Interviewer: A tryptophan sits among hydrophobic strand residues at this site on an S24 family peptidase from Pasteurella multocida. We have that target and a nanobody, each numbered sequentially along its chain.

Target: NGEEDGGYFHIASDMLPHDIDTANLLAYLHLGDSMNPLFQDNDVLLINKLDKEIKMDFPFLLEFSGYSGVKKVSRNDFSNEYIIHSENKDFLPIYKPQNEVTIIGRVIWCSRFI

Starting nanobody: QVQLQESGGGLVQPGGSLRLSCAASGSDFEIFLAGWYRQAPGKQREQVATINNDDITNYADSVKGRFTISRDNAKNTVYLQMNSLKPEDTAVYYCNAFFLDSSGSAINSWGQGTQVTVSS

Modelled complex:
């Protein structure tokens, strides 16, 4: 899919046009294998801090219970919870009350370095 | 293009301190993520500390509480203050930085490395 098409040093998409306001972007170093194969250990991700609207299958940078990292998030409004899940199927979903999770922003780009 | 130049390495006794500097030079760039990595002989290069454009830092467990990463954007310089140094901190330390230039192109650059040796 499009989120995994980045190469080393290359921002291959037009998502960063000349007029993009970089004041609302942050870089995040992804570590570990929980988002394999979408994001791999040592990938550098760009996070749009203005996009915090949860939609299924979008990866977000988030924090809860001392954890900080990138996961996919979906909502259960009946239970007022987020379902926090990893791309890597070996990792089980985590259920948290929505008020215990801080959504920092949506991952909009990935690059991979050696 | 952007060039990274490390300095501040050397020989120090256990318990001592060193401050590494990584100066970035070039035109029309913004550092979004910078960090220090180290490689001891026969080992893989490992992340030591990183700092992003919101000043969010990450540290390897082995250096937490002893090392501090910081940056000075006016000087385009990233620092690693290393306190309470131990023989296992002996390694070549490399600066790494992720840049966005004014056209939105992403660039990752490495310095040449600076040797830190902790020995009595």
């Amino acid at each position: 899919n499009g989120e995994e098409d980045g190469g080393y040093f290359h921002i291959a998409s037009d998502m960063l046009p000349h007029d993009i306001d970089t004041a609302n972007l942050l870089a995040y170093l992804h570590l570990g294998d929980s988002m394999n194969p979408l994001f791999q250990d040592n990938d550098v991700l760009l996070i749009n801090k203005l996009d915090k609207e949860i939609k299924m299958d979008f990866p977000f940078l988030l924090e809860f219970s001392g954890y900080s990292g990138v996961k996919k998030v979906s909502r259960n409004d009946f239970s007022n919870e987020y379902i926090i899940h990893s791309e890597n199927k070996d990792f089980l979903p985590i259920y948290k009350p929505q008020n215990e999770v801080t959504i920092i922003g949506r991952v909009i780009w990935c690059s991979r370095f050696i | 293009q952007v060039q990274l130049q490390e300095s501040g390495g050397g020989l120090v006794q256990p318990g001592g301190s060193l401050r590494l500097s990584c100066a970035a030079s070039g035109s029309d760039f913004e550092i979004f993520l910078a960090g220090w990595y180290r490689q001891a002989p026969g080992k893989q290069r490992e992340q030591v500390a990183t700092i992003n454009n919101d000043d969010i830092t990450n540290y390897a467990d082995s250096v937490k509480g002893r090392f501090t990463i910081s940056r000075d954007n006016a000087k385009n310089t990233v620092y690693l203050q290393m306190n309470s140094l131990k023989p296992e901190d002996t390694a070549v330390y490399y600066c790494n930085a992720f840049f966005l230039d004014s056209s939105g192109s992403a660039i990752n650059s490495w310095g040449q490395g600076t040797q830190v040796t902790v020995s009595s």

How do they meet?

Designer: Every structure and outcome here is computed, and none is measured. The nanobody's CDR3 lies against that tryptophan, the target's Trp109, along with Val44, Leu46 and Phe113. CDR2 hydrogen-bonds to the target's backbone at Leu25 and Ala27, while CDR1 touches Thr22, Leu25 and Val44.

Interviewer: Is binding preserved when the nanobody takes Glu30His in CDR1, with Thr50Leu and Asp54Leu in CDR2?

Designer: No, it's predicted to fall, and no reliable pose emerges. Glu30 only grazes the target's Thr22, Thr50 rests on Leu29, and Asp54 touches Leu26 and forms a salt bridge with Lys49. Leucine cannot make that bridge, which may contribute.

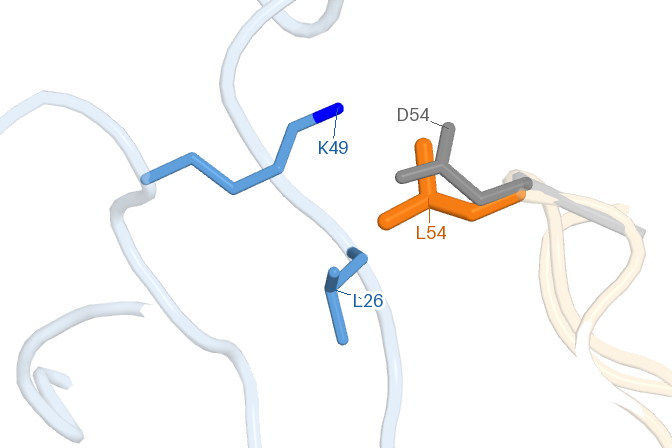
Asp54Leu overlaid on the earlier pose near Leu26 and Lys49, with the old side chain gray, the new one orange and target residues blue. Here and below, any dashes link polar atoms that lie close in one sampled model; a bond that most other predictions lack is treated as absent in the text.

Interviewer: Rate Phe98Asp, Leu100Ser and Ser102Thr, all in CDR3, as positive, negative or null for affinity.

Designer: Null, most likely, though the predicted pose is different. Phe98 covers the target's Val44, Leu46 and Trp109, whereas Asp98 hydrogen-bonds to Ser74 and His85. Position 100 moves from the target's Thr22 to Met56, and 102 makes no lasting contact either way. We keep the starting design.

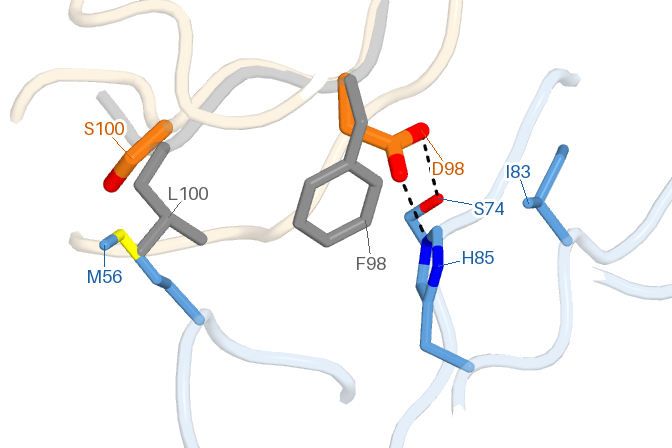
Phe98Asp and Leu100Ser near target Met56, Ser74 and His85, with the old binder overlaid on the new pose.

Interviewer: Does a variant with Leu33Tyr, Asp54Leu, Phe98Gln and Ser103Thr gain or lose affinity?

Designer: It's predicted to lose affinity, with no dependable placement. Leu33 in CDR1 and Phe98 both contact the target's Val44, so adding polar groups there plausibly hurts. The salt bridge goes too, while Ser103 in CDR3 has no stable contact to lose.

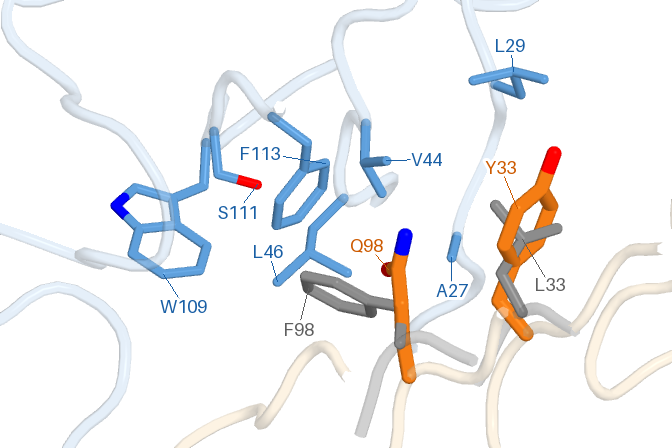
Phe98Gln and Leu33Tyr overlaid on the earlier pose near target Val44, Leu46 and Trp109.

Interviewer: Does binding survive Glu30Leu, Asn52Val, Phe98Met and Leu100Ile?

Designer: It's predicted to weaken, and the pose becomes uncertain. Asn52 in CDR2 hydrogen-bonds to the target's Ala27 backbone, which a valine side chain cannot do. Methionine also replaces the ring over Val44, so the blame is unclear. Glu30 and Leu100 merely brush the target's Thr22.

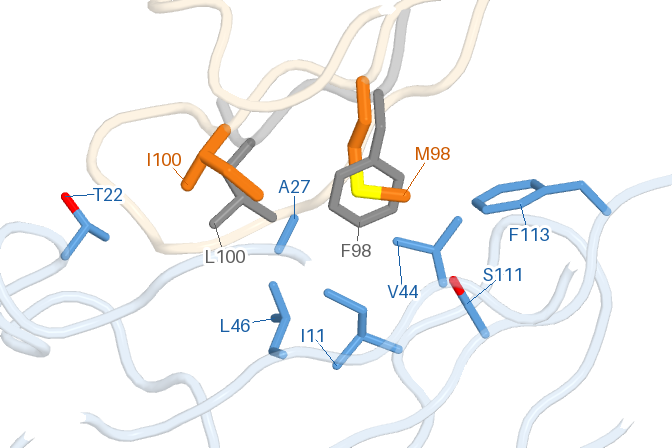
Phe98Met and Leu100Ile overlaid on the earlier pose near target Thr22, Val44 and Leu46.

Interviewer: How would you rate Asn52Gly, Leu100Thr and Asn108Trp?

Designer: Negative, most likely, with no convincing modelled complex. Glycine removes the side chain that can bond to the target's Ala27, and threonine shortens position 100. Asn108 in CDR3 lies against the target's Phe9 and Phe113, where tryptophan may be too bulky.

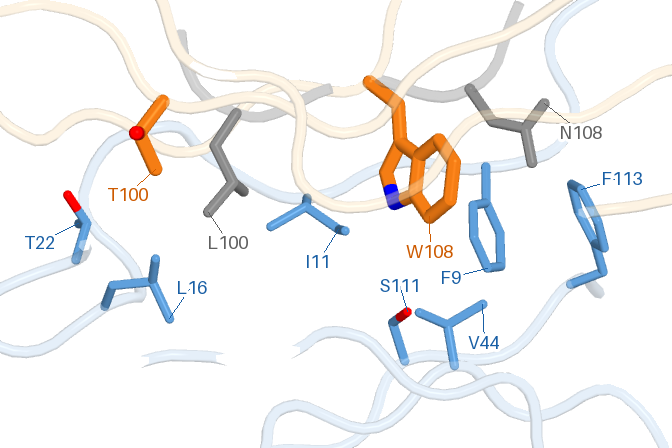
Asn108Trp and Leu100Thr near target Phe9, Thr22 and Phe113.

Interviewer: Tell me whether Gly104Lys, Ile107Val and Asn108Arg in CDR3 gain or lose affinity.

Designer: They gain predicted affinity, and this becomes the best design so far. Gly104 hardly reaches the target's Leu16. Lys104 pairs with it backbone to backbone, hydrogen-bonds to the backbones of His18 and Ile20, and touches Thr22. Lysine's long, amine-tipped side chain suits a loop's exposed carbonyls. Val107 gives up a faint contact with the target's Phe9, and Arg108 trades Phe9 for Val44 while keeping Phe113. The new bonds are a plausible cause, but all three mutations go forward together.

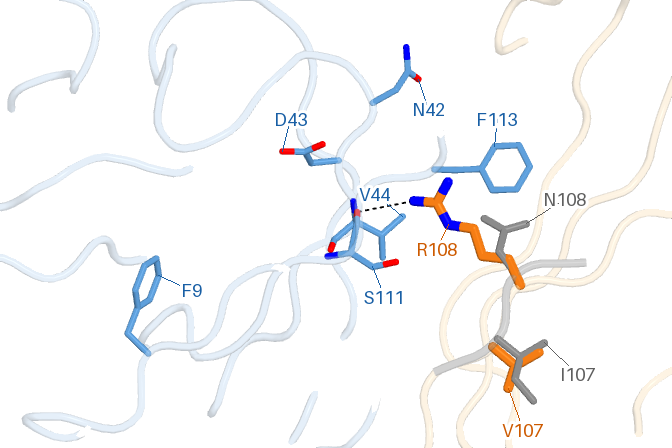
Asn108Arg and Ile107Val near target Phe9, Val44 and Phe113.

Interviewer: Is binding preserved on adding Phe32Ile, Phe98Leu, Leu100Ser and Arg108Leu?

Designer: No, it's predicted to drop sharply, without a credible pose. In the best design so far, Phe32 in CDR1 meets the target's Leu25, Phe98 covers the Val44 patch, Leu100 reaches Leu16 and Thr22, and Arg108 touches Val44 and Phe113. All four shrink at once, perhaps sacrificing too much packing.

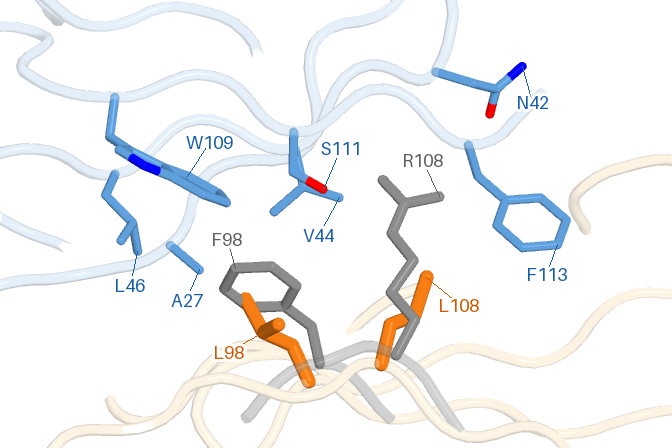
Arg108Leu and Phe98Leu overlaid on the earlier pose near target Val44, Trp109 and Phe113.

Interviewer: Positive, negative or null for Asn53Lys, Asp54Pro and Ala106Val?

Designer: Strongly negative in the prediction, which settles on no pose. Asn53 in CDR2 bonds to the target's backbone at both Leu25 and Ala27, a fit lysine is unlikely to copy. Proline removes the salt bridge and constrains the loop. Ala106 in CDR3 pairs with the target's Asp14 backbone and touches Trp109, and valine's effect there can't be separated out.

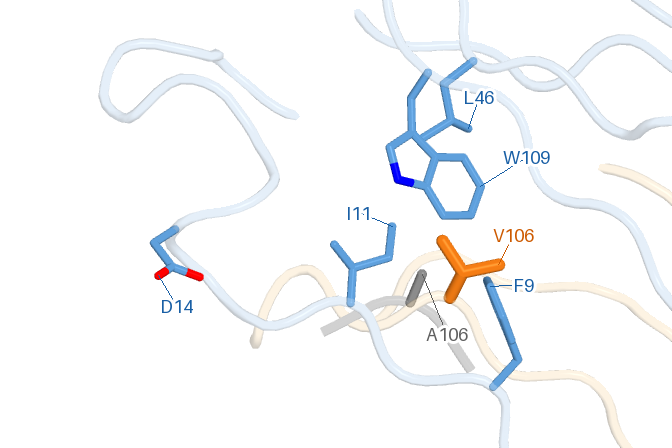
Ala106Val near target Asp14, Leu46 and Trp109.

Interviewer: Do Asn53Pro and Asn58Tyr in CDR2, with Ser105Glu in CDR3, raise or lower affinity?

Designer: They're predicted to lower it, leaving the placement unresolved. Proline has no donor to replace Asn53's backbone-directed bonds. Asn58 only skims the target's Leu29 and Leu31, and Ser105 its Asp14 and Met15. Glutamate beside that aspartate might also be repelled.

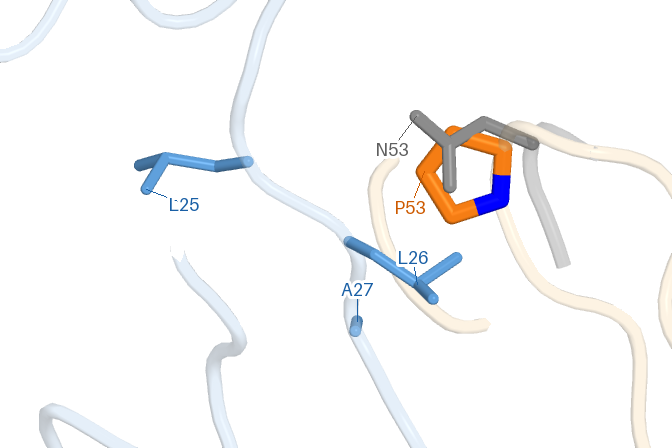
Asn53Pro near target Leu25, Leu26 and Ala27.

Interviewer: Is binding preserved with Phe32Tyr, Ser105Thr and Ala106Val?

Designer: Preserved and improved, as modelled, so all three carry forward. Tyr32 keeps the contact with the target's Leu25 and adds a hydrogen bond to the Thr22 backbone, as a hydroxyl on the ring allows. Thr105 sits more firmly against the target's Asp14. Val106 keeps the backbone pairing with Asp14 and leans on Leu16 instead of Trp109. Valine is evidently tolerated, which points toward the CDR2 mutations as the cause of its earlier loss.

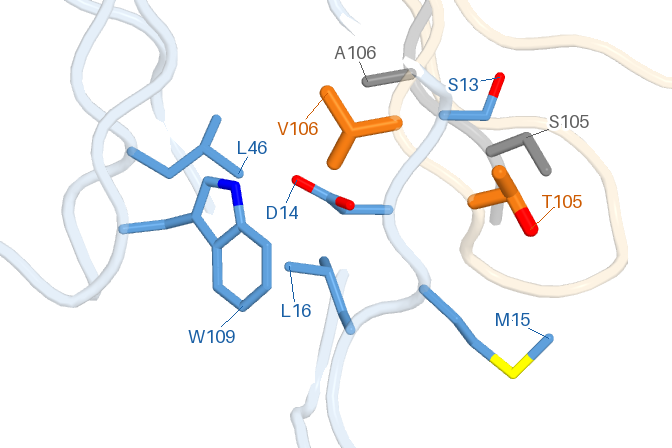
Ala106Val and Ser105Thr near target Asp14, Leu16 and Trp109.

Interviewer: Rate Tyr32Asn, Leu33Ile, Ser103Arg and Thr105Ile.

Designer: Negative, most likely, and the predicted pose changes. Asn32 bonds to the target's Leu25 and Ala27 backbone instead of Thr22, and Ile33 leaves Val44 for Leu26 and Ala27. Position 103 swaps a glancing contact with the target's Met15 for one with Ile11, and 105 moves from Asp14 to His10. The new contacts apparently don't repay those lost.

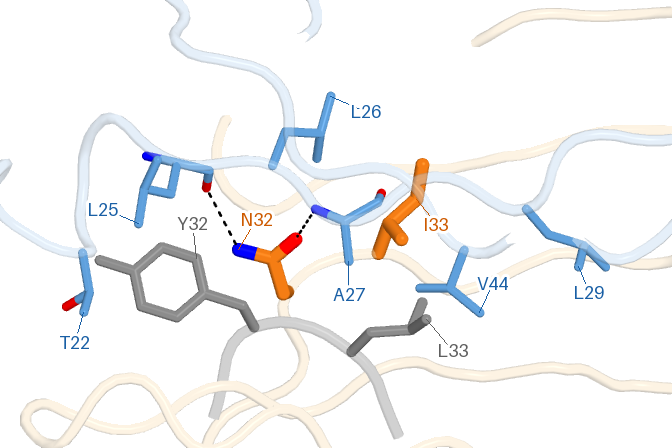
Tyr32Asn and Leu33Ile near target Leu25, Leu26 and Ala27.

Interviewer: Gain or loss with Asn52Ile, Asn53Met and Val107Thr?

Designer: A large predicted loss, with no trustworthy pose. Both asparagines give way to hydrophobic side chains that cannot donate hydrogen bonds to the target's Leu25 and Ala27 backbone. Val107 has no persistent contact, so CDR2 is the likelier cause.

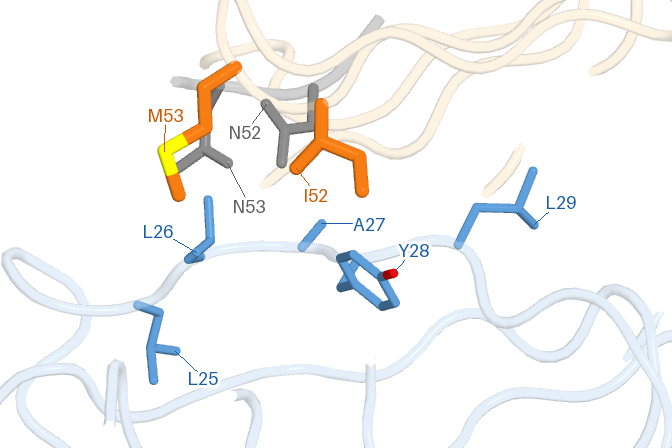
Asn53Met and Asn52Ile overlaid on the earlier pose near target Leu25, Leu26 and Ala27.

Interviewer: Does binding hold with the reversions Tyr32Phe, Lys104Gly and Val106Ala?

Designer: No, it's predicted to decline, and the pose shifts. Phe32 still meets the target's Leu25 but loses the Thr22 bond. Gly104 lets go of the loop from Leu16 to Thr22, and Ala106 loses the Asp14 pairing, only grazing Phe9, His10 and Ile11. This supports the three residues as a group without ranking them.

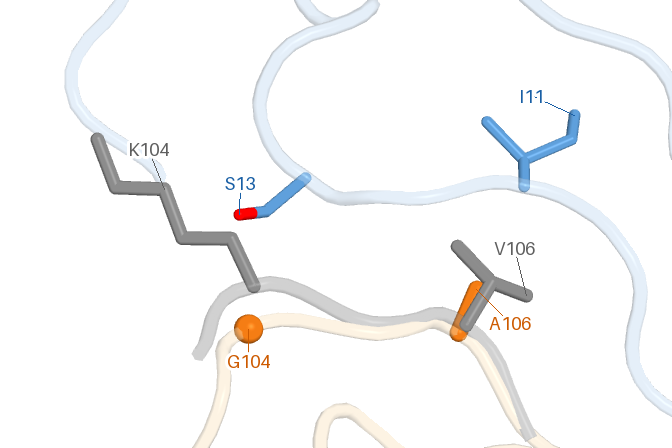
Lys104Gly and Val106Ala near target Ile11 and Ser13, with the old binder overlaid on the new pose.

Interviewer: What's your rating for Tyr32Ser, Asn53Tyr and Phe98Met?

Designer: Very negative, most likely, with no firm predicted pose. Serine is probably too short to reach the target's Thr22 and Leu25 as Tyr32 does, and tyrosine replaces Asn53's compact amide. Phe98, now against the target's Val44, Leu46 and Ser111, becomes more flexible. Any of these could matter.

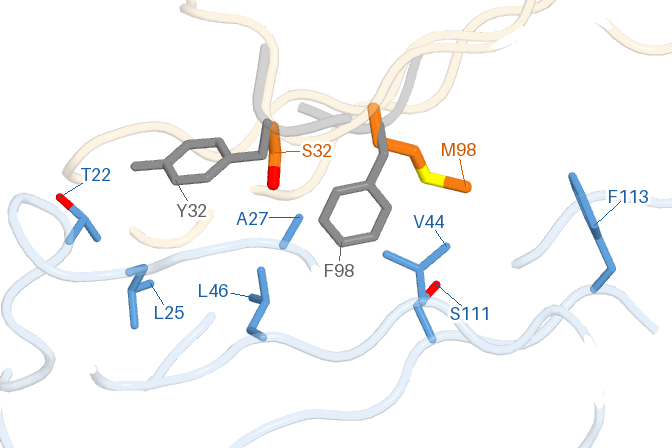
Phe98Met and Tyr32Ser overlaid on the earlier pose near target Thr22, Leu25 and Val44.

Interviewer: Does affinity rise or fall with Tyr32Asp, Leu100Tyr, Ser103Asn and Thr105Ile?

Designer: It's predicted to fall, in a shifted pose. Asp32 moves to the target's Leu26 and Ala27, bonding to the latter's backbone, and Tyr100 exchanges Leu16 for Leu25 while keeping Thr22. Asn103 makes no lasting contact, and Ile105 just brushes Ser13. The nanobody's Asn52 and Ile56 pick up the target's Leu26 and Tyr28, but its unmutated Asn53 loses both backbone bonds and its Leu26 contact. Mutations can dislodge an anchor elsewhere.

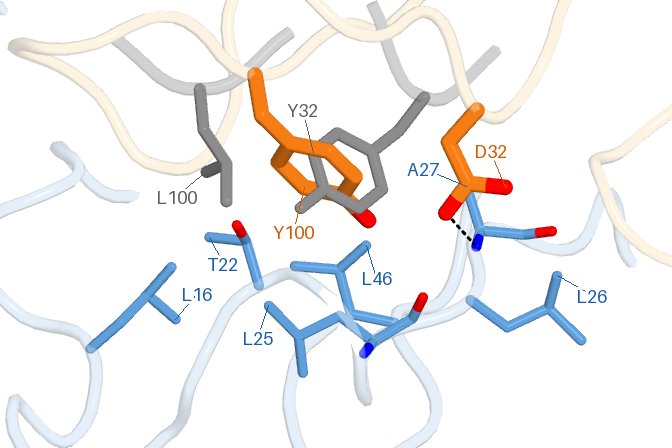
Leu100Tyr and Tyr32Asp near target Thr22, Leu25 and Ala27.

Interviewer: Is binding preserved with Tyr32Ile, Leu33Gln, Asn96Leu and Phe98Leu?

Designer: No, it's greatly reduced in the prediction, and the pose is unresolved. Isoleucine lacks Tyr32's hydroxyl, and glutamine puts a polar group by the target's Val44, where Phe98 also shrinks. Asn96 in CDR3 has only a faint contact with the target's Phe113. The CDR1 mutations are reasonable suspects, though unproven.

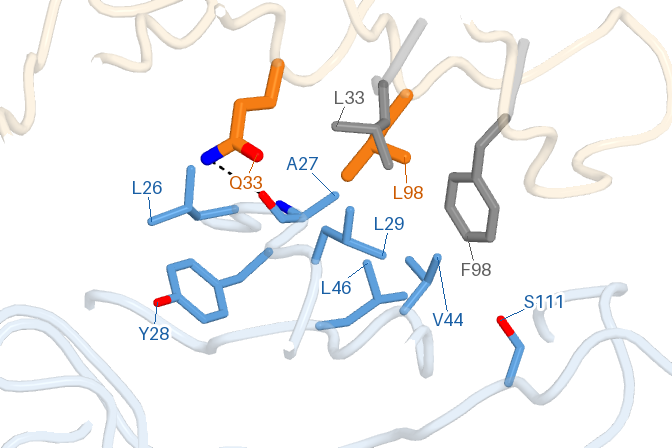
Phe98Leu and Leu33Gln near target Leu29, Val44 and Leu46.

Interviewer: Rate Asp54Asn, Phe98Tyr, Leu100Phe and Val107Tyr.

Designer: Strongly negative, most likely, with no reliable modelled complex. Asn54 lacks the charge to pair with the target's Lys49. Larger aromatics at 98, by Val44 and Leu46, and at 100, by Leu16 and Thr22, may crowd the interface. Val107 has no regular contact that would explain the drop.

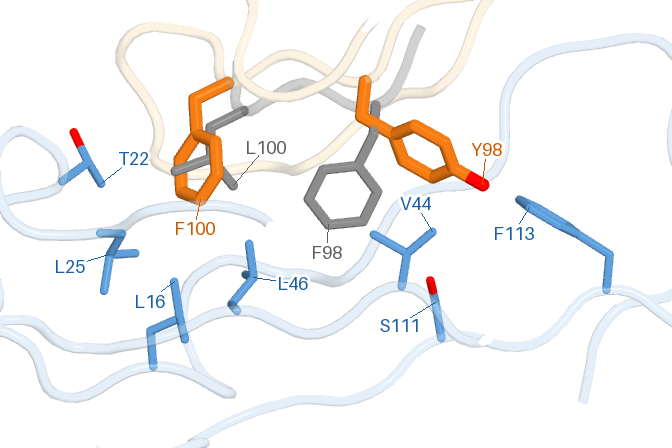
Phe98Tyr and Leu100Phe near target Leu16, Val44 and Leu46.

Interviewer: Tell me whether Asn96Pro, Phe98Leu, Leu100Ile and Arg108Lys gain or lose affinity.

Designer: They gain a great deal of predicted affinity, and all four carry forward. Pro96 rests against the target's Phe113 and Ile114, which Asn96 scarcely reaches. Leu98 keeps Val44 and trades Leu46 and Ser111 for Trp109, while Ile100 keeps Leu16 and trades Thr22 for Leu46. Where Arg108 simply lies on Phe113, Lys108 hydrogen-bonds to the target's Ser111 and Arg112 backbone.

The nanobody's Leu33 also gains the target's Leu29 and Phe113, and framework Tyr37 gains Ile114, though framework Trp110 loses Phe113. Compact hydrophobic side chains may let the surfaces nest better. Leu98 and Ile100 each appear in losing variants too, so credit belongs to the combination.

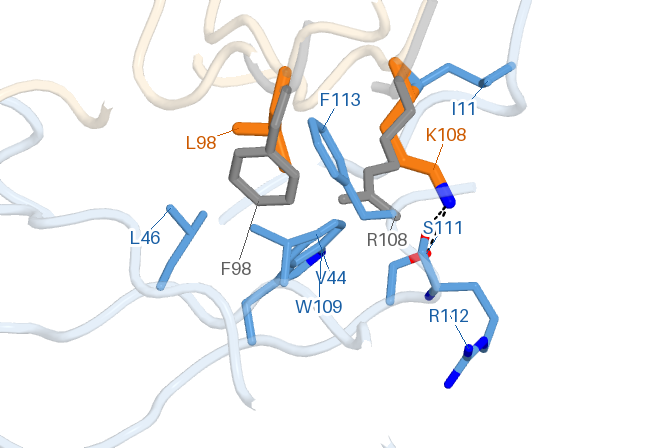
Arg108Lys and Phe98Leu near target Val44, Trp109, Ser111 and Arg112, with the old binder overlaid on the new pose.

Interviewer: Is binding preserved with Leu33Ile, Ile100Gly and Ser109Phe?

Designer: No, it's predicted to fall steeply, with no dependable pose. Glycine removes the side chain spanning the target's Leu16 and Leu46. Isoleucine branches closer to the backbone than Leu33 and may fit less well among Leu29, Val44 and Phe113. The nanobody's Ser109 in CDR3 only grazes the target's Phe9, so its role is unclear.

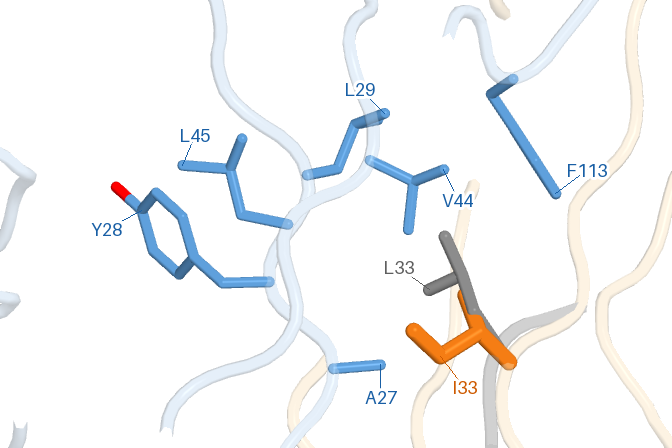
Leu33Ile overlaid on the earlier pose near target Leu29, Val44 and Phe113.

Interviewer: Which design is best overall?

Designer: The one carrying Phe32Tyr, Asn96Pro, Phe98Leu, Leu100Ile, Gly104Lys, Ser105Thr, Ala106Val, Ile107Val and Asn108Lys. It's predicted to bind far better than the start, with a confidently modelled interface.

Its sequence is: QVQLQESGGGLVQPGGSLRLSCAASGSDFEIYLAGWYRQAPGKQREQVATINNDDITNYADSVKGRFTISRDNAKNTVYLQMNSLKPEDTAVYYCPALFIDSSKTVVKSWGQGTQVTVSS

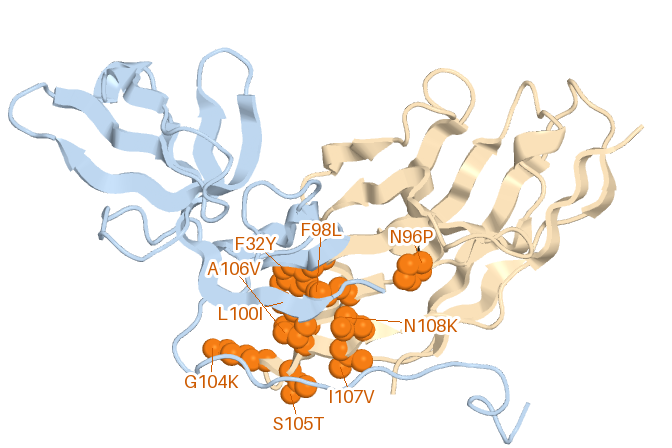
The whole final complex, with the target pale blue, the nanobody pale orange and side chains that differ from the start as orange spheres.

Interviewer: So what does this target want from a binder?

Designer: The predictions favor compact hydrophobic side chains at nanobody positions 33, 96, 98, 100 and 106, covering the target's Leu16, Leu29, Val44, Leu46, Trp109, Phe113 and Ile114. Framework Tyr37 adds packing and a hydrogen bond to the target's Asn42.

Around that core, they favor donors aimed at the target's backbone: Tyr32 to Thr22, Asn52 and Asn53 to the Leu25–Ala27 strand, Lys104 to His18 and Ile20, and Lys108 to Arg112. The main chain at 104 and 106 pairs with the target's Leu16 and Asp14.

They disfavor replacing Leu33, Asn52, Asn53 or Asp54, although Asp54's salt bridge is absent from the final model. Avoid losing the ring at 32, or putting glycine or a bulky aromatic at 100. Every variant combines several mutations, so these are inferred preferences whose effect can depend on their neighbors.